Substitutions in a nanobody against a nitrate reductase chaperone

The target is the nitrate reductase molybdenum cofactor assembly chaperone from Chloroflexota.

Target sequence: MNQDIVGRLYASFADLLSYPAPSIFDQADDCLAQLQDLCPEAVSAFEHFLRGLRQCELEKLMELYTTTFDMQPVCYPYIGYQLFGESYKRGALMAQLNETYRAFGFLAERELPDHIAVTLRFLGLDAANREGEFCQSLLRSGLIPALEKMIQPFGAESENPYFWLLIALQRFLVQIAEKEFDHAR

Starting nanobody, numbered sequentially along the chain: EVQLVESGGGLVQPGGSLRLSCAASGFSFSPLFIIGWVRRAPGKGEELVARIDLADDETYYADSVKGRFTISADISKNTAYLQMNSLRVEDTAVYYCARLLRRGSSTYIARIWGQGTLVTVSS

The two are predicted to dock like this:
């Protein structure tokens, strides 16, 4: 059976960027193991995330997630918002995401379609579809630029573990985008 | 099928104006897209003439056309435009519309190309 390691990493990051559940600790360990082989460049930042994560009880982590991403957040976790604010362009992107999700039988349950975790989970579904023009634009013109804006509100020496998770994700996405060009050429 | 279709080329005298259009067929423009115009003159390589990032409408122009050409796009119409003013003989080329992907901080690669439209500037 073909194993889509890139797809599993997309799904792992999506899980880690969702509201915390007890499984997050095992999910983080599994993600690190996969990163060590596929994307060594992300490992240092991810280990920083993991150390911060393990210093938190689940209840504290839930509070931290909410203050980071949800209620009066440090950063909004919606790529369309990060790129366009509340605008017609965000609305157009969200409509396009919904149409694309429907075409692949993907459902963004109880979340807006441009939530970063939703977009990551969608990209994790199918290696062949990631090569398509919309998915390549979503990675290169959507996720990567939006993530850069999401990171900005944190300080360079932030002790918030989610900052380090976002840095690790950034390194993973940039690596994936670079490998695409190497293999295509 | 997914393609970009250029129109608006033709014969024009030096100093004249022309407006090129680029329409998406088989797909819709996205705010995530970067659209460019590339030209190939006889015996010359490809030159990126202009590009527009549909997210923030940031534009780039080659020095050879700056101040004379204007790129724009209308996402709702799935169309990009190149307004070419003060045309010169050296602007003679086949003009291609392309959907660009960001490769690095300042580098791009074209993934979808149009068939091109000929612009001839001749006295």

All structures and outcomes here are computed predictions, and none has been checked by experiment.

The first round makes R111S in the binder's CDR3, where the arginine lies against target E133, forms a salt bridge with it and hydrogen bonds to the backbone of target E131. The variant ranks far lower than the starting design, which remains the parent, the best design so far. With serine, the model finds no reliable placement for the binder. A short, neutral side chain probably cannot replace the reach and positive charge of arginine at this acidic patch.

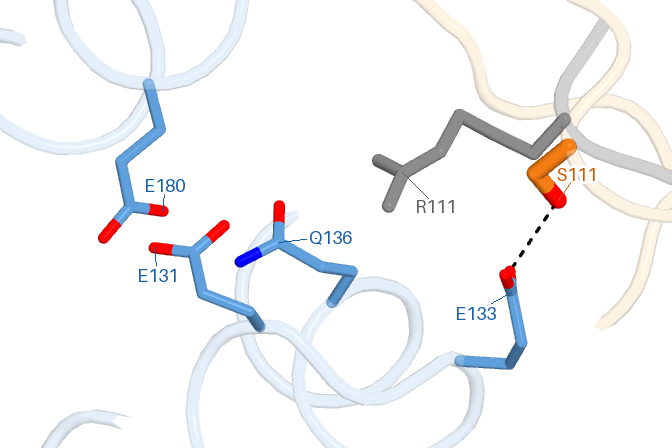
R111S is shown near target E131, E133 and Q136, with the old side chain gray, the new one orange and target residues blue. In every panel, a dashed line is a polar contact in that particular model; the text follows the consensus of the predictions, so the two can differ.

L32K changes a CDR1 leucine that nestles among target L93, S137, L138 and S141 while its backbone hydrogen bonds to S141. Predicted affinity is much lower. The complex is too uncertain to read new contacts from, but burying a charge beside two target leucines is likely to be costly.

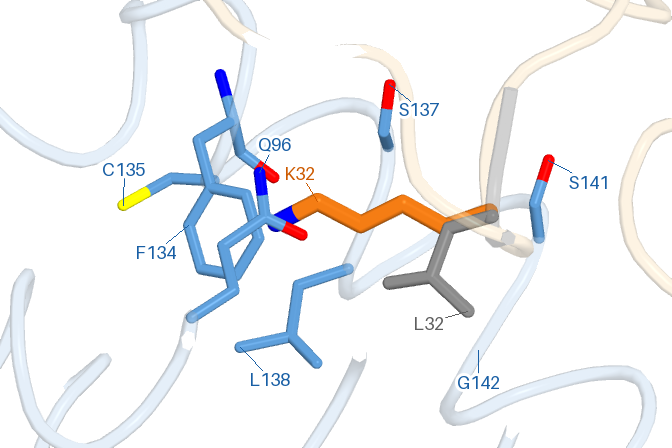
L32K is overlaid on the parent's pose, near target F134, S137, L138 and S141.

In CDR2, D57Y replaces an aspartate that forms a salt bridge with target K89. The substitution is expected to hurt. No dependable pose emerges, and the simplest inference is that neutral tyrosine leaves the lysine without its charge partner.

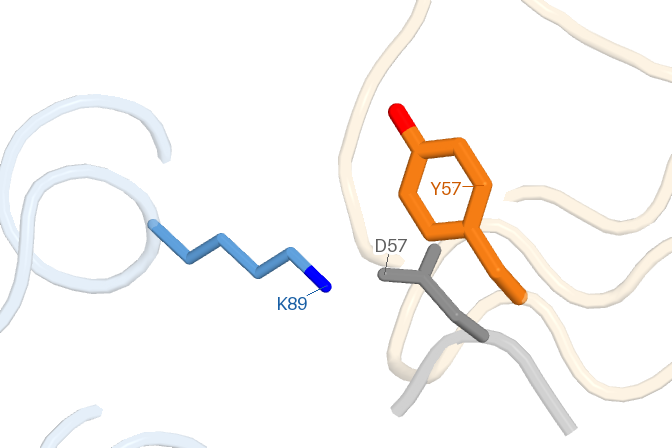
D57Y is shown beside target K89.

L32F puts an aromatic ring in place of the binder leucine that touches target L93, S137, L138 and S141. This design is predicted to bind far worse than the parent, and its position on the target is unresolved. Since phenylalanine is also hydrophobic, the result suggests that the site has little room for a larger, rigid group.

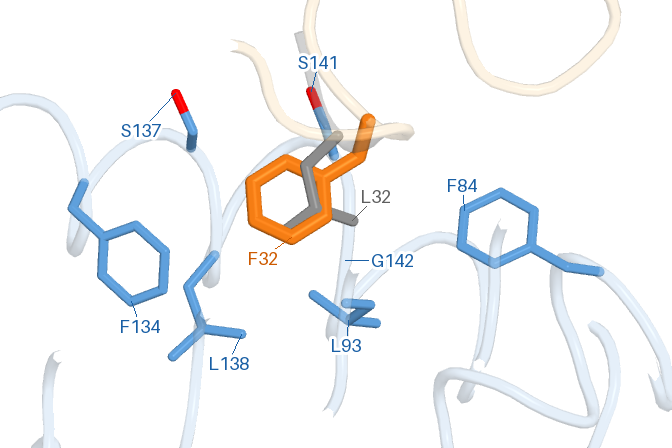
L32F is shown among target F84, L93, S137, L138 and S141.

The next round, L101I, swaps a CDR3 leucine resting on target Q136 and R140 for its isomer. It ranks lower, with no trustworthy geometry to inspect. Size and hydrophobicity hardly change, so branching next to the backbone may fit poorly or alter the shape of the loop.

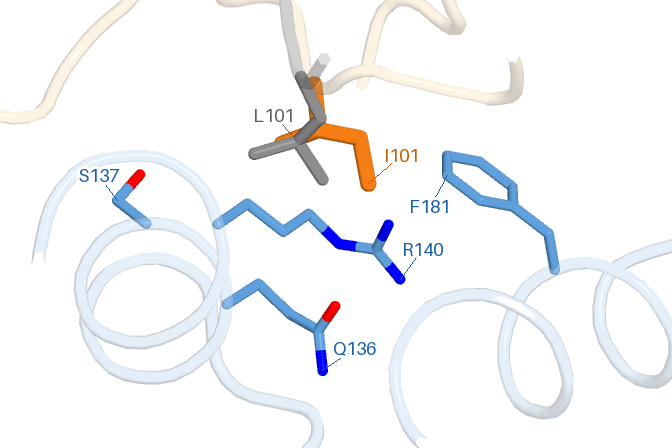
L101I is shown with target Q136, S137, R140 and F181.

R99Y replaces a CDR3 arginine that engages target E133 through packing, a salt bridge and a hydrogen bond to its backbone, and also hydrogen bonds to target S137. Predicted affinity is about the same, and the parent keeps R99. Tyrosine preserves the packing and hydrogen bonds but gives up the salt bridge, while binder R111 loses its bond to the target E131 backbone. The charge at position 99 therefore seems dispensable when the residue's other contacts survive.

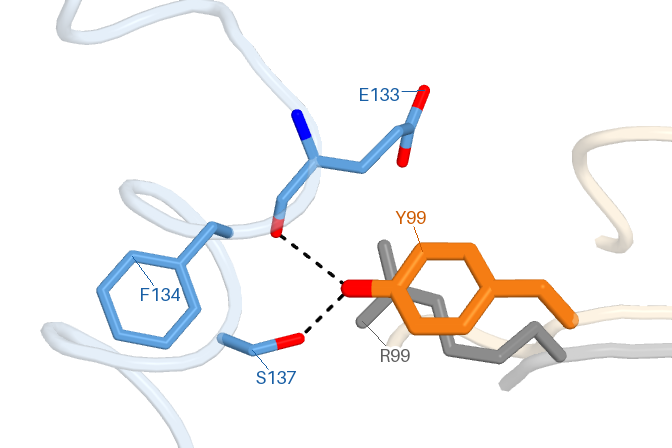
R99Y is shown with target E133, F134 and S137.

L32V shortens the binder side chain seated among target L93, S137, L138 and S141. The variant is predicted to bind worse and cannot be placed with confidence. Valine keeps the hydrophobic character but probably falls short of filling the space that leucine occupies.

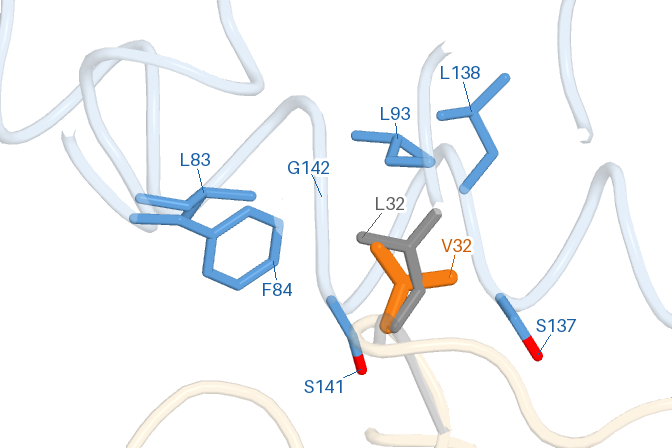
L32V is shown among target L93, S137, L138, S141 and G142.

I109F changes a CDR3 isoleucine that leans on target F181. It ranks higher and becomes the parent. The phenylalanine touches target R140 as well as F181, and binder R103 gains a salt bridge with target E178. A flat aromatic ring suits both arginine and phenylalanine neighbors, so spanning the two is a plausible reason, perhaps aided by the new salt bridge.

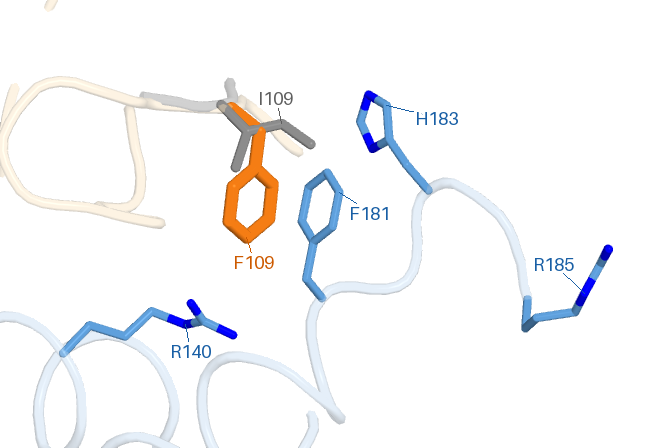
I109F is shown with target R140, F181, H183 and R185.

On that background, P31V replaces a CDR1 proline in contact with target F84, K89 and A92. Predicted affinity is higher, and the substitution is carried forward. Valine sits against target F84 and L93. Elsewhere, binder L32 picks up target G142, binder F33 meets target E133 and binder R111 reaches target Q136, although binder R99 no longer packs against E133. Valine may match the hydrophobic patch better, and removing the proline ring may also let the loop settle closer.

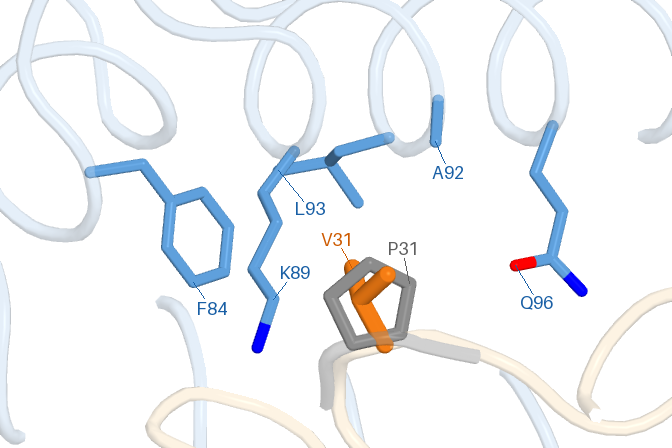
P31V is shown with target F84, K89, A92 and L93.

F109E puts an acid where the binder's ring spans target R140 and F181. The change is expected to hurt. Glutamate touches only F181 and makes no salt bridge with R140. The recently gained contacts of binder L32 and F33 disappear, as does the bond from binder R111 to the target E131 backbone. From this position, R140 appears more useful as a packing surface than as a charge partner.

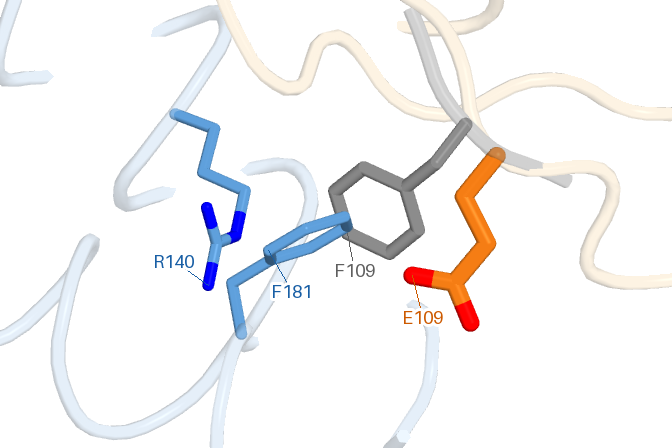
F109E is shown with target R140 and F181.

F109V exchanges the same ring, lying on target R140 and F181, for a small hydrophobic side chain. This variant ranks lower than the parent. Valine keeps F181 but misses R140, and the packing that binder L32, F33 and R111 gained with P31V is lost. It is probably too short to cover both target residues.

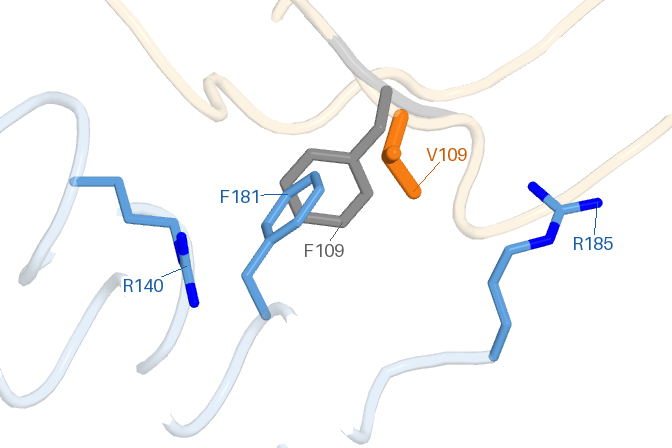
F109V is shown with target R140, F181 and R185.

L101T returns to the binder leucine that lies along target Q136 and R140. Predicted affinity is far lower, and the model gives no credible bound arrangement. Threonine branches next to the backbone as isoleucine does, and is also smaller and more polar, which could explain the larger penalty.

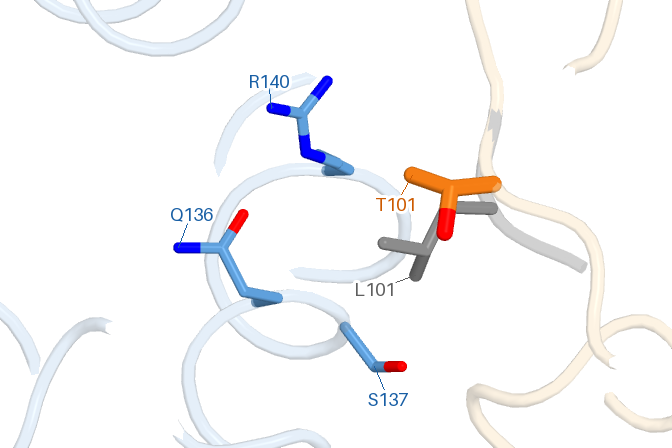
L101T is shown with target Q136, S137 and R140.

L32Y alters the CDR1 leucine now surrounded by target L93, S137, L138, S141 and G142. The design ranks far below the parent. Its contacts cannot be assigned reliably, but the result agrees with L32F in suggesting that an aromatic ring is too bulky here.

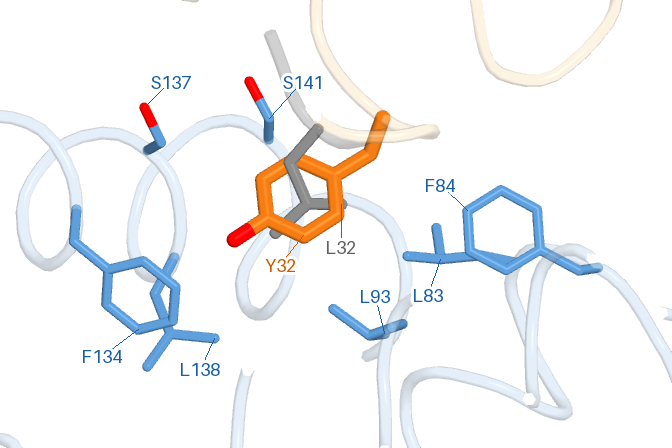
L32Y is shown among target F84, L93, S137, L138 and S141.

R99T shortens the binder arginine that forms a salt bridge with target E133 and hydrogen bonds to that residue's backbone and to target S137. The variant is predicted to bind worse. Threonine makes only a hydrogen bond to E133, and binder R111 stops packing against that glutamate. Because tyrosine manages without the salt bridge, the likelier problem is too little reach to bond with the E133 backbone and S137.

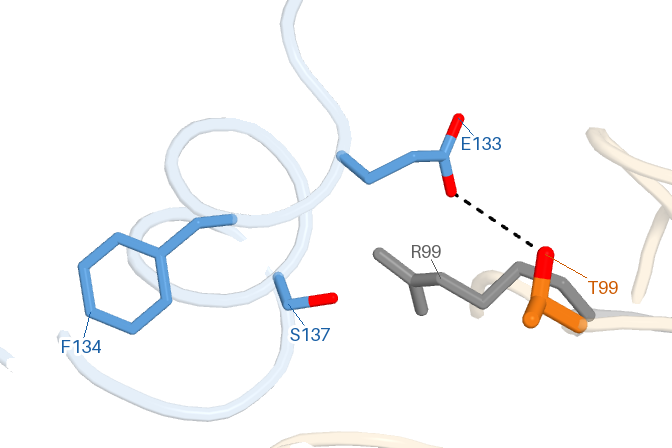
R99T is shown with target E133, F134 and S137.

F109W enlarges the binder ring that contacts target R140 and F181. Predicted affinity is lower, so F109 stays. Tryptophan touches F181 alone, and the backbone of binder R102 loses its hydrogen bond to R140. The larger ring may displace that arginine or shift the neighboring part of CDR3.

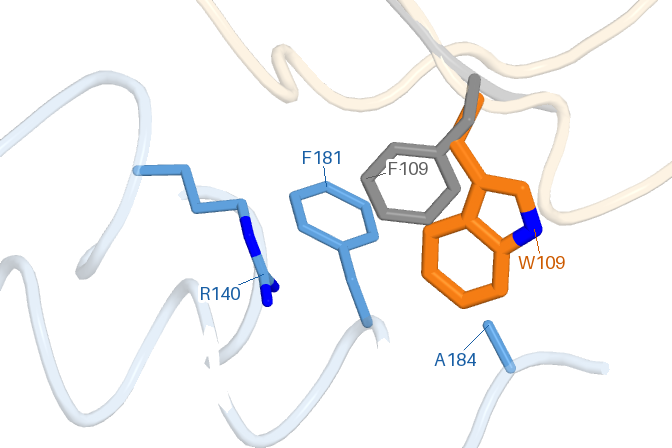
F109W is shown with target R140, F181 and A184.

A55T changes a CDR2 alanine that touches target F84 and hydrogen bonds through its backbone to target K89. The substitution is expected to help, and it joins the parent. Threonine has the same partners as alanine, so the contacts do not explain the gain. A snugger fit against F84 is one possibility.

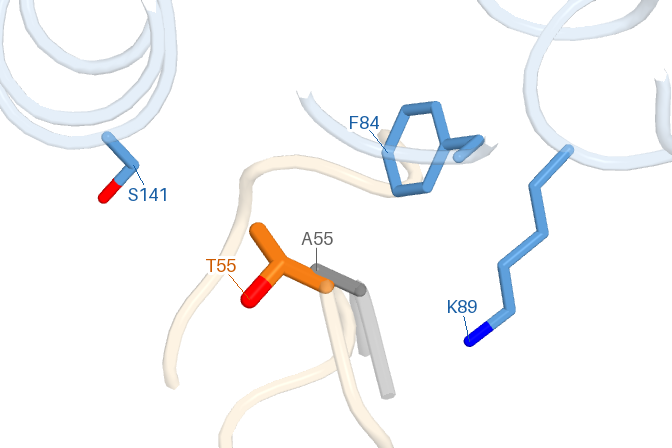
A55T is shown with target F84, K89 and S141.

I34V trims a CDR1 isoleucine that only grazes target S141. It ranks about level with the parent and is not kept. Valine is similarly peripheral, which probably explains why the lost methyl group matters little.

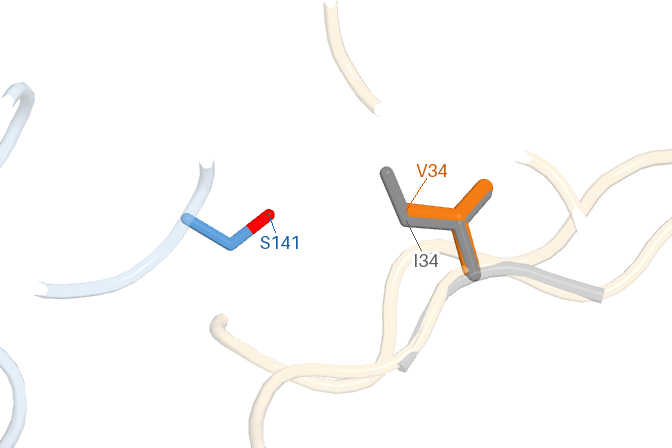
I34V is shown near target S141.

The best design overall is P31V/A55T/I109F, which ranks far higher than the start and has a confidently predicted interface.

Final sequence: EVQLVESGGGLVQPGGSLRLSCAASGFSFSVLFIIGWVRRAPGKGEELVARIDLTDDETYYADSVKGRFTISADISKNTAYLQMNSLRVEDTAVYYCARLLRRGSSTYFARIWGQGTLVTVSS

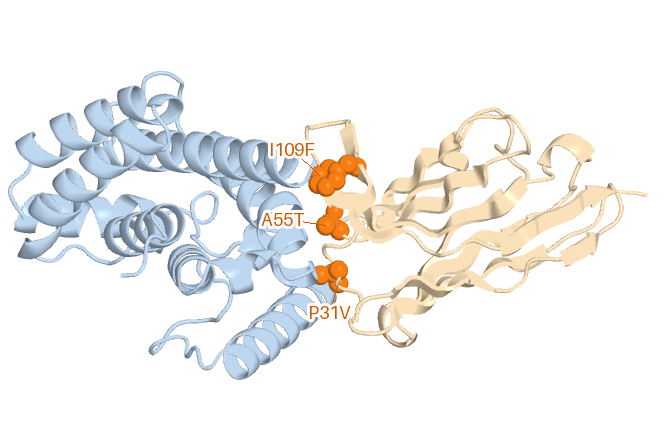
The final complex is shown with the target pale blue, the binder pale orange and the P31V/A55T/I109F side chains as orange spheres.

The predictions favor a binder with closely fitted leucines at position 32, among target L93, S137, L138, S141 and G142, and at 101, against target Q136 and R140. They prefer valine to proline at binder position 31 and threonine to alanine at 55, both beside target F84. At binder position 109 they favor phenylalanine, the only residue tried that spans target R140 and F181. The favored polar contacts pair binder R111 with target E131 and E133, and binder D57 with target K89. Binder position 99 appears to need a long hydrogen bonding side chain, arginine or tyrosine, that reaches the target E133 backbone and S137.

The largest predicted penalties in the binder come from lysine or an aromatic ring at 32, threonine at 101 and serine at 111. The predictions also argue against valine at 32, tyrosine at 57, threonine at 99, isoleucine at 101, and a smaller, acidic or bulkier replacement for F109.